The target is a DUF1284 domain-containing protein from the archaeon Methanobrevibacter, and the sequence used may be a single domain of it. The binder is a nanobody of 123 residues, and both chains are numbered sequentially from their first residue, not by an antibody scheme.

Target sequence: MKIKLRGHHLLCLQGFQGYGYNDSFVKNMTYINNLRKSENTTITITNKADDICRCCPNLKNDLCGNEKQNAEIIKMDNEILSKIDNSKEYDALKLFNETKHIFNSKNSVKDICEDCCWHEKCLFYKNLK

Starting nanobody: QVQLVESGGGLVQAGGSLRLSCTASGRTISTFNVAWFRQAPGKERDRVSAIIPNGDSTWYHDSVKGRFTISRDNAKNTVYLQMNSLKPEDTAVYYCAAGENQSTFRETFFDYWGQGTQVTVSS

Computed backbone of the complex, before any changes:
């Protein structure tokens, strides 16, 4: 399986426990969360709308919100992607293990996760030191 | 187009309580994030609390955790901030803000702002 993920979704999937914007989003994110845990899944990274965004109610004309808001989300994606190697495709298990190692403290994700609306429900953020 | 009107501010003694209300008109905000911000004289505006559309996830500034509670009543198109155990440091203009993009509580994701209500806590 091949899936496309934007930078900040590499972190959010690790905290996902079934809470989301609506049932359609949750069903899709659950499916992708299961695929990323498979040995047969490869990931293409992006800083644009990805396979999770496809079912997101905030997606409008291929943007997350308006142009200014979308630019802030791209900035978050780029901050994450800048710390990952310069590959075009990734083995899913290796990529998520690498991101868990790199982003291992609340300070390391401050500009990404601190203001997240799922802050109290996110297992990834809550388990960081 | 959404218009937000805050109410419930005023003067209160330290240790007292106030309940702020924010009522929207023009459109329903039932699918919007809503937040309360505050700004004291000479200080930057800070996010005090925020709530997602269905109310299941909230956010609180550390200085107000355990004392303030945000809630919403989507049927009345209204969001509340219950403020208990008030301190002089809570003195500020409180603003209600709402945003269609639900992804983050960053200030730039709130498109609609009320005119603010003054809260003054005397010692």
């Amino acid at each position: 399986m091949k899936i496309k993920l934007r930078g900040h979704h590499l972190l959010c999937l690790q905290g996902f426990q079934g809470y989301g914007y609506n049932d359609s989003f949750v069903k899709n994110m659950t499916y992708i969360n299961n695929l990323r845990k498979s040995e047969n899944t490869t990931i293409t990274i992006t800083n644009k709308a990805d396979d999770i965004c496809r079912c997101c109610p905030n997606l409008k004309n291929d943007l997350c919100g308006n142009e200014k808001q979308n630019a802030e989300i791209i900035k978050m994606d780029n901050e994450i992607l800048s710390k990952i190697d310069n590959s075009k495709e990734y083995d899913a298990l290796k990529l998520f293990n690498e991101t868990k190692h790199i982003f291992n403290s609340k300070n390391s994700v401050k500009d990404i996760c601190e203001d997240c609306c799922w802050h109290e429900k996110c297992l990834f953020y809550k388990n960081l030191k | 187009q959404v218009q937000l009107v805050e109410s419930g501010g005023g003067l209160v003694q330290a240790g007292g309580s106030l309940r702020l209300s924010c009522t929207a008109s023009g459109r329903t905000i039932s699918t919007f994030n809503v937040a309360w911000f505050r700004q004291a004289p000479g200080k930057e505006r800070d996010r005090v609390s925020a709530i997602i559309p269905n109310g299941d996830s909230t956010w609180y500034h550390d200085s107000v955790k355990g004392r303030f509670t945000i809630s919403r009543d989507n049927a009345k198109n209204t969001v509340y901030l219950q403020m208990n155990s008030l301190k002089p440091e809570d003195t500020a203009v409180y603003y209600c803000a709402a945003g269609e993009n639900q992804s983050t509580f960053r200030e730039t994701f709130f498109d609609y702002w009320g005119q603010g209500t003054q809260v003054t806590v005397s010692s």

The site on the target combined helices and loops. One helix offered Gln69, Glu72, Ile73 and Met76, with His8 nearby. Loops supplied Asn58, Cys64 and the stretch from Asp115 to Trp118. The surface was therefore mixed: acidic at Glu72 and Asp115, greasy at Ile73 and Met76, aromatic at Trp118, and polar at Asn58 and Gln69.

The starting nanobody met this surface mainly with its third loop, CDR3. Arg106 formed salt bridges with the target's Glu72 and Asp115, while Phe109 lay against Gln69, Glu72 and Ile73. CDR2 covered the area around Cys117 and Trp118. The structures and the effects on binding were all computed, and none has been tested in an experiment.

## Step 1: D56E and F109L

This step paired a swap in CDR2, Asp56 to glutamate, with one in CDR3, Phe109 to leucine. The pair was a poorer predicted binder than the starting design, which stayed the running best. Asp56 had only brushed the target's Lys121, and Glu56 did little more, grazing Tyr19, Gly20 and Lys121. At position 109, phenylalanine had packed against Gln69, Glu72 and Ile73; leucine kept the first two and touched Lys68, but lost Ile73. Nearby, binder Asn101 lost its hydrogen bond to Gln69 and Thr108 lost its bond to Glu72, although a new salt bridge formed between binder Lys65 and target Glu120. Leucine's smaller, non-aromatic side chain may have filled the space less well, but the two swaps were not separated.

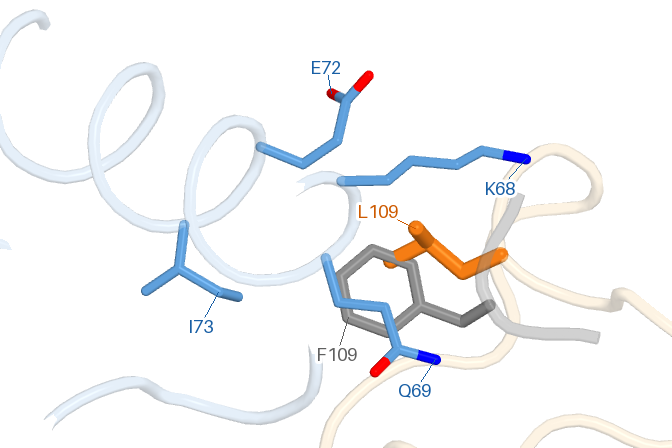
Close-up of F109L, with the old side chain in gray, the new one in orange, and target residues Lys68, Gln69, Glu72 and Ile73 in blue. Here and below, any dashes link polar atoms that lie close in one sampled model; the discussion ignores those that don't recur across predictions.

## Step 2: S57I

Ser57 sat in CDR2, facing the loop that holds Cys117 and Trp118, and here it became isoleucine. The swap was predicted to strengthen binding, so Ile57 was carried forward in the new running best. Serine's side chain had hydrogen-bonded to the backbone of Cys117 and rested on Trp118. Isoleucine gave up that bond, kept Trp118 and added contact with Lys121. Two neighbors loosened: Ile52 no longer packed on Trp118, nor Trp59 on His119. A plausible reading is that a larger greasy side chain suited the broad face of Trp118 better than a small polar one.

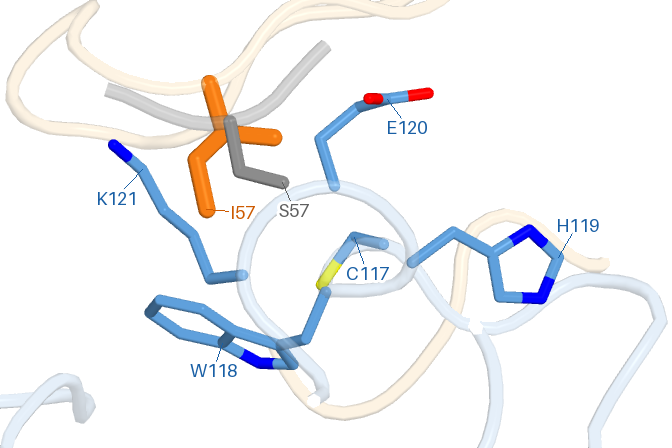
Close-up of S57I beside target residues Cys117, Trp118, His119, Glu120 and Lys121.

## Step 3: T104R

The next swap replaced Thr104, in the middle of CDR3, with arginine. Predicted affinity was higher than for the running best, and Arg104 was kept alongside Ile57. Threonine's side chain had made one hydrogen bond, to the backbone of Asp115. Arginine formed a salt bridge with Asp115, hydrogen-bonded to the backbone of Ile112, and packed against Met76, Asp115 and Cys116. There was a cost, since Arg47 in the framework lost its own salt bridge with Asp115 and Asn101 its bond to the backbone of Cys64. The likely benefit was a positive charge placed beside an acidic residue, with extra reach over the surface around it.

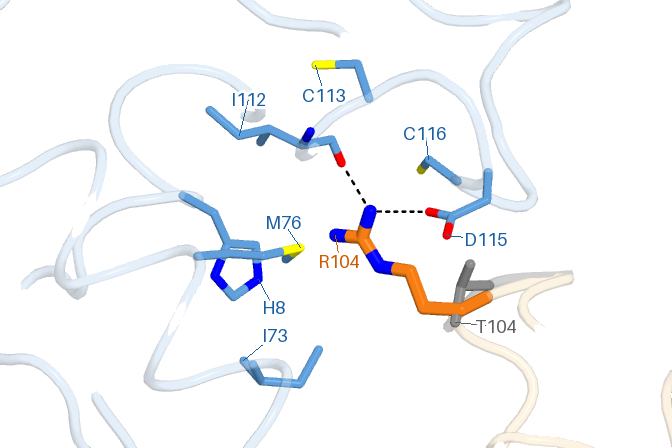
Close-up of T104R, with target residues His8, Ile73, Met76, Ile112, Cys113, Asp115 and Cys116.

## Step 4: S103R

Ser103, the CDR3 neighbor of Arg104, was changed to arginine. This was a poorer predicted binder, and the running best was left as it was. Ser103 had contributed a hydrogen bond between its backbone and that of Cys117. Arg103 lost it and made only glancing contact with a ring of residues that included His8, Tyr21, Ile73 and Met76. Arg47 regained its salt bridge with Asp115 and Arg104 gained one with Glu72, but Arg104 let go of Met76 and the backbone of Ile112. A charged side chain probably gained little here, having found no acidic partner of its own.

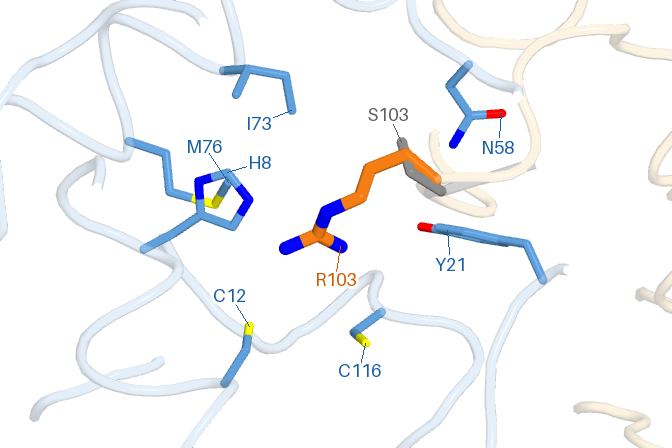
Close-up of S103R, with target residues His8, Cys12, Tyr21, Asn58, Ile73, Met76 and Cys116.

## Step 5: F109Y

Position 109 came up again, this time with phenylalanine exchanged for tyrosine, which differs by a single hydroxyl group. The modelled interaction became much weaker, and Phe109 stayed. Phenylalanine had packed on Gln69, Glu72 and Ile73, whereas tyrosine held only Gln69. Thr108 next to it lost both its hydrogen bond to Glu72 and its packing there, and Arg104 lost contact with Cys116. The added polar group may have been unwelcome near Ile73, though that alone hardly accounts for so large a drop.

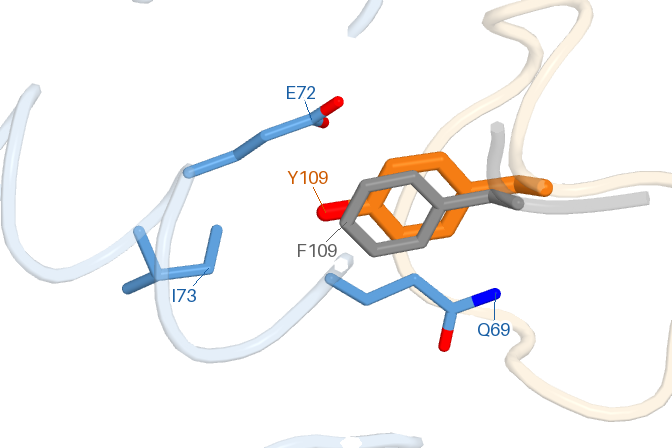
Close-up of F109Y against target residues Gln69, Glu72 and Ile73.

## Step 6: S103Y

Here Ser103 was replaced by tyrosine, with Arg104 still beside it. The swap was expected to reduce affinity and was not carried forward. Tyrosine did pack against His8, Ile73 and Met76, a patch serine had not reached. In exchange, the backbone bond to Cys117 disappeared, Arg104 lost its packing on Met76 and Cys116, and Trp59 lost His119. Arg47 recovered its salt bridge with Asp115, and Asn101 gained a hydrogen bond to Asn58. The bulky newcomer perhaps displaced Arg104 from Met76, so that new packing was paid for with old.

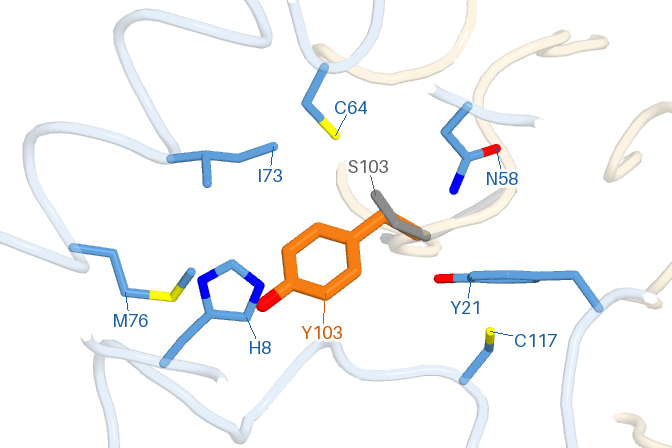
Close-up of S103Y, with target residues His8, Tyr21, Asn58, Cys64, Ile73, Met76 and Cys117.

## Step 7: R106H

Arg106, the CDR3 residue bridging two acidic target side chains, was changed to histidine. The result was a poorer predicted binder, and arginine remained in the running best. Arg106 had made salt bridges with Glu72 and Asp115 and a hydrogen bond to the backbone of Asp111. His106 retained nothing but packing on Asp115. Arg47 did form a salt bridge with Asp115, but Thr108 lost its bond to Glu72. Histidine is shorter than arginine and mostly uncharged at neutral pH, which fits the loss of both salt bridges.

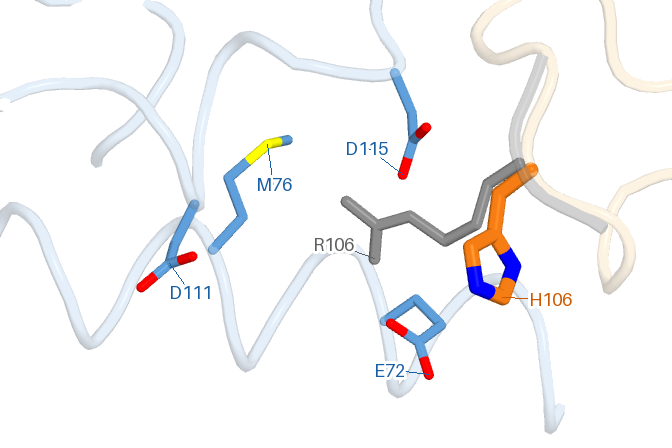
Close-up of R106H, with target residues Glu72, Met76, Asp111 and Asp115.

## Step 8: S103L

Leucine was the next residue modelled at position 103, again next to Arg104. Binding was predicted to weaken, and Ser103 was retained. Leucine packed on Ile73 alone and lost the backbone bond to Cys117. Elsewhere the changes ran both ways: Glu100 gained a salt bridge with Lys60 and Arg47 one with Asp115, while Arg104 lost its salt bridge with Asp115 and Arg106 its bond to the backbone of Asp111. One small greasy contact probably could not repay what the neighboring arginines gave up.

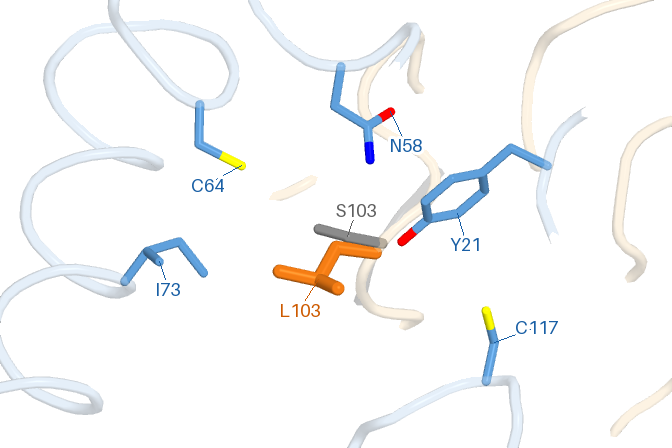
Close-up of S103L, with target residues Tyr21, Asn58, Cys64, Ile73 and Cys117.

## Step 9: S103F and R104N

Two adjacent CDR3 residues changed together, Ser103 to phenylalanine and Arg104 to asparagine. The pair was a better predicted binder, and both swaps joined Ile57 in the running best. Phe103 packed on His8, Ile73 and Met76. Asn104 kept only packing on Asp115, without the salt bridge or the other contacts arginine had made. Arg47 took up a salt bridge with Asp115, Ile52 packed on Cys117, and Asn101 bonded to Asn58, while Ile57 lost Lys121 and Phe109 lost Glu72. Tyrosine had reached the same three residues in Step 6 without a gain, so packing there was not sufficient by itself. The ring's lack of a hydroxyl, the smaller neighbor at 104, or both may have mattered.

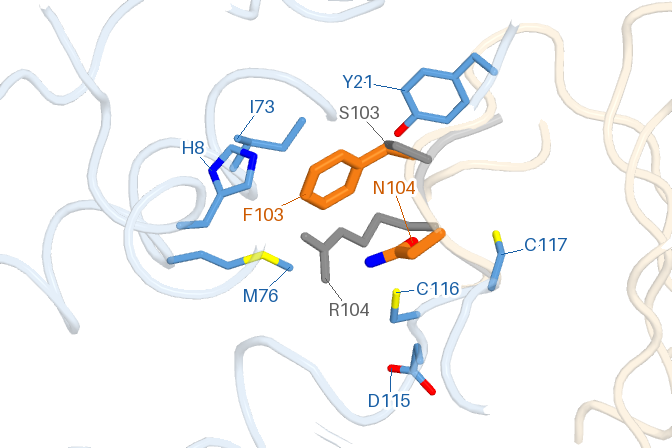
Close-up of S103F and R104N, with target residues His8, Tyr21, Ile73, Met76, Asp115, Cys116 and Cys117.

## Step 10: N104K and F109T

This step joined Asn104 to lysine with Phe109 to threonine, both in CDR3. Predicted affinity was much lower, and neither swap was kept. In the running best, Asn104 packed on Asp115 and Phe109 on Gln69 and Ile73. The model could not place the altered complex reliably, so no new contacts can be read for either residue. Replacing an aromatic ring with small threonine is a reasonable suspect, but the pair was never split.

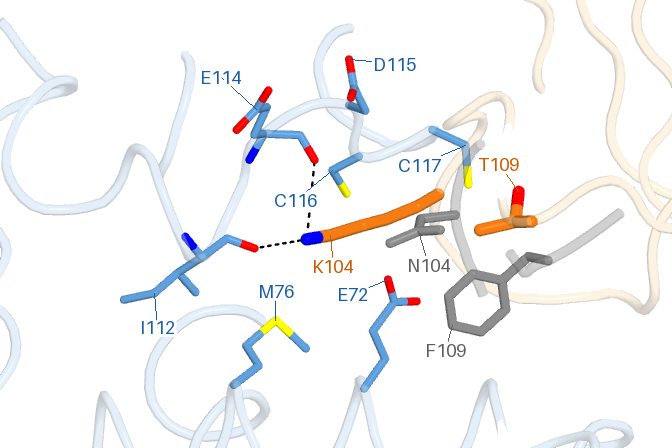
Close-up of N104K and F109T, with target residues Glu72, Met76, Ile112, Glu114, Asp115, Cys116 and Cys117.

## Step 11: I52F

Ile52, a CDR2 residue resting on Cys117, became phenylalanine. The modelled interaction got much weaker, and isoleucine stayed in place. On paper, Phe52 touched more of the target, packing on Tyr21 and Trp118 as well as Cys117. The only listed loss was Asn104's packing on Asp115. These contacts do not explain the size of the fall; the larger ring may have strained its surroundings in a way they do not show.

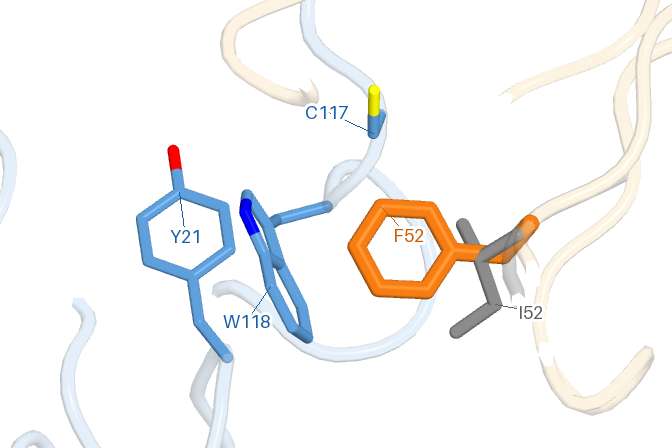
Close-up of I52F, with target residues Tyr21, Cys117 and Trp118.

## Step 12: N104Y and R106Y

Two CDR3 positions received tyrosine at once, Asn104 and Arg106. The double swap was a far poorer predicted binder, leaving the running best intact. Asn104 had packed on Asp115, and Arg106 had held Glu72 and Asp115 through salt bridges and the backbone of Asp111 through a hydrogen bond. With both changed, the modelled position of the binder was too uncertain to yield contacts. Tyrosine carries no positive charge for the two acids, a likely part of the problem, though the share due to position 104 is unknown.

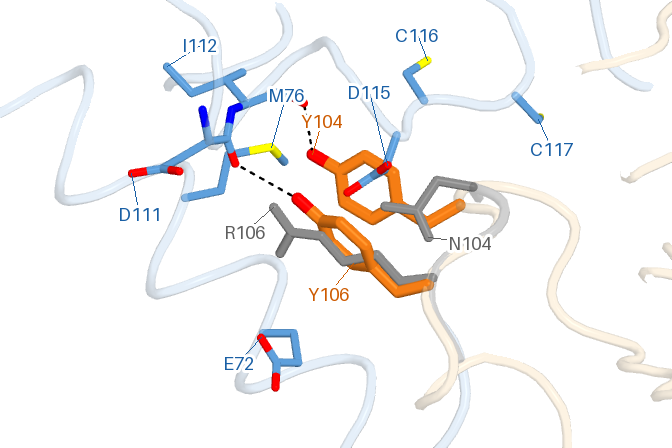
Close-up of N104Y and R106Y, with target residues Glu72, Met76, Asp111, Ile112, Asp115, Cys116 and Cys117.

## Step 13: I52N and F103L

Ile52 in CDR2 changed to asparagine while Phe103 in CDR3 changed to leucine. Together they were predicted to weaken binding greatly, and both were dropped. Asn52 kept no lasting contact with the target, where isoleucine had packed on Cys117. Leu103 held Ile73 but lost His8 and Met76. Asn101 also lost its packing on Gln69, and Asn104 its packing on Asp115. Both positions gave up greasy contact, which probably hurt, but the step cannot apportion the damage.

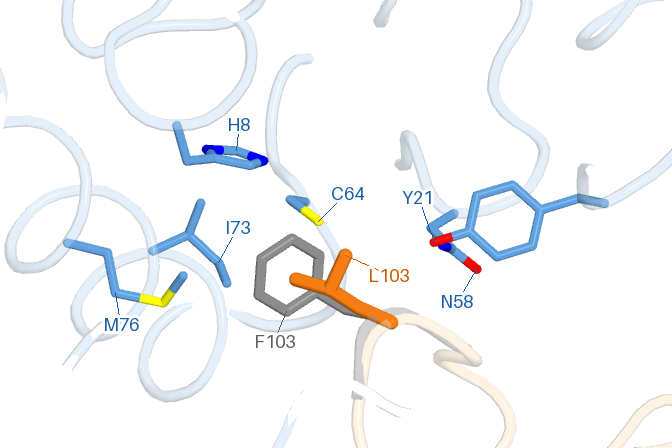
Close-up of F103L, with target residues His8, Tyr21, Asn58, Cys64, Ile73 and Met76.

## Step 14: F105D

Phe105, near the center of CDR3, was exchanged for aspartate. Predicted affinity was lower, so the phenylalanine was retained. The backbone hydrogen bond between position 105 and Asp115 survived, since it did not depend on the side chain. What vanished was the ring's packing on Cys117, while Ile57 regained Lys121. A negative charge close to the target's own Asp115 was probably a poor substitute for a greasy ring.

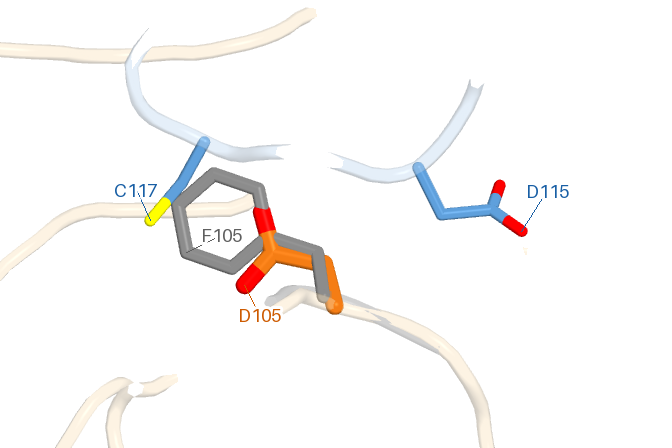
Close-up of F105D, with target residues Asp115 and Cys117.

## Step 15: N101R and F105W

Asn101, at the start of the CDR3 contact region, became arginine, and Phe105 became tryptophan. The combination was a much poorer predicted binder and went no further. Asn101 had hydrogen-bonded to Asn58, Gln69 and the backbone of Cys64; Arg101 merely packed on Asn58 and Gly65. Trp105 kept the backbone bond to Asp115 and packed on both Asp115 and Cys117. Gln102, between them, lost Tyr21 and its backbone bond to Asn58. The lost hydrogen bonds of Asn101 are the clearest deficit, but tryptophan's effect was not isolated.

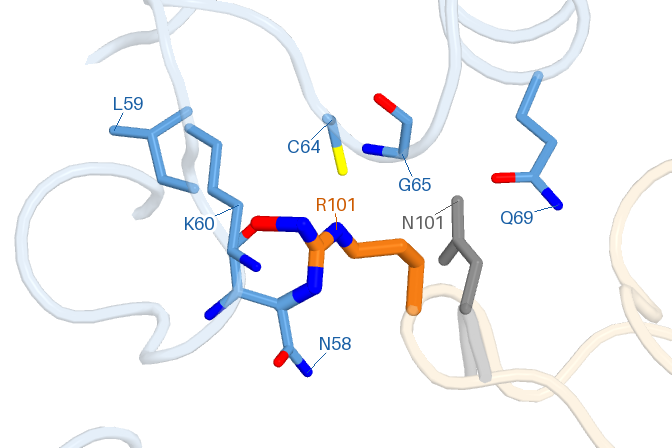
Close-up of N101R, with target residues Asn58, Leu59, Lys60, Cys64, Gly65 and Gln69.

## Step 16: I57L

Ile57, in CDR2 over Trp118, was swapped for leucine. Predicted affinity was essentially unchanged, and isoleucine kept its place. Leu57 still packed on Trp118 and added Glu120 and Lys121. The two side chains are the same size and equally greasy, which probably explains why they were interchangeable.

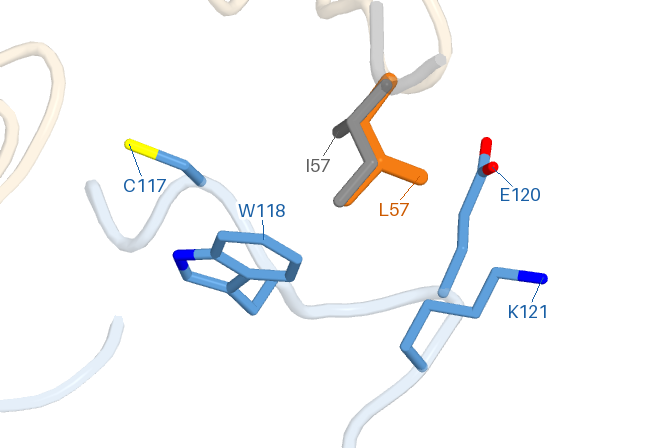
Close-up of I57L, with target residues Cys117, Trp118, Glu120 and Lys121.

## Step 17: F103S

Phe103 was returned to serine, this time with Asn104 next to it. The swap was expected to reduce affinity sharply, and phenylalanine stayed. Packing on His8, Ile73 and Met76 was gone, and Ser103 only skimmed Tyr21, Asn58, Cys64, Cys116 and Cys117. Asn101 also lost its hydrogen bonds to Asn58 and to the backbone of Cys64. Serine is too small to replace the ring, so the phenylalanine appeared to matter a great deal in this setting.

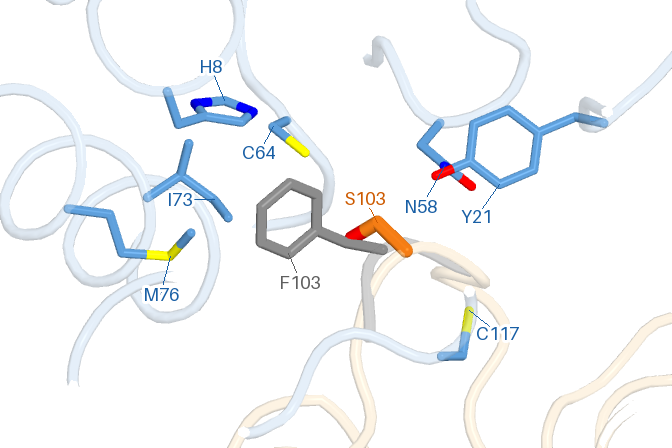
Close-up of F103S, with target residues His8, Tyr21, Asn58, Cys64, Ile73, Met76 and Cys117.

## The design that came out best

The overall best was the design from Step 9, carrying S57I, S103F and, relative to the start, T104N. It was a far better predicted binder than the starting nanobody, and its modelled placement was confident.

Final nanobody: QVQLVESGGGLVQAGGSLRLSCTASGRTISTFNVAWFRQAPGKERDRVSAIIPNGDITWYHDSVKGRFTISRDNAKNTVYLQMNSLKPEDTAVYYCAAGENQFNFRETFFDYWGQGTQVTVSS

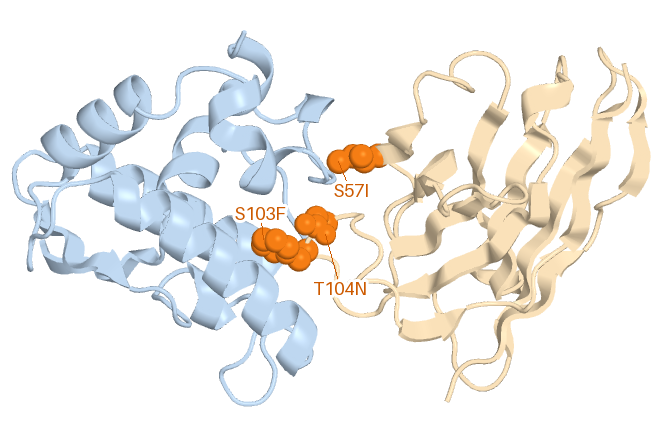
The whole final complex, with the target in pale blue, the binder in pale orange, and the side chains that differ from the start as orange spheres.

## What this target wants from a binder

The predictions favor a CDR3 that joins greasy aromatic packing to a well-placed positive charge. At position 103, phenylalanine against His8, Ile73 and Met76 was preferred with Asn104 beside it. Arginine, tyrosine and leucine each did worse than serine when Arg104 was the neighbor, so 103 and 104 are best considered together. At 109, phenylalanine outdid tyrosine clearly; leucine and threonine also fared worse, but only in pairs.

Arginine at 106 was favored for reaching both Glu72 and Asp115. Histidine weakened the prediction, and tyrosine failed in company with another swap. Phenylalanine at 105 was better than aspartate, while tryptophan remains unresolved. Asn101 appeared valuable for its hydrogen bonds, though arginine there was tried only in a pair.

In CDR2, position 57 favored a medium-sized greasy side chain over Trp118, with isoleucine and leucine about equal and both ahead of serine's result. Isoleucine at 52 was much preferred to phenylalanine, a reminder that more contacts need not mean a better prediction. Position 104 is less settled: arginine beat threonine, and asparagine succeeded only alongside Phe103.

The predictions advise against removing the charge at 106, adding a negative charge near Asp115, or trimming the aromatic rings at 103 and 109.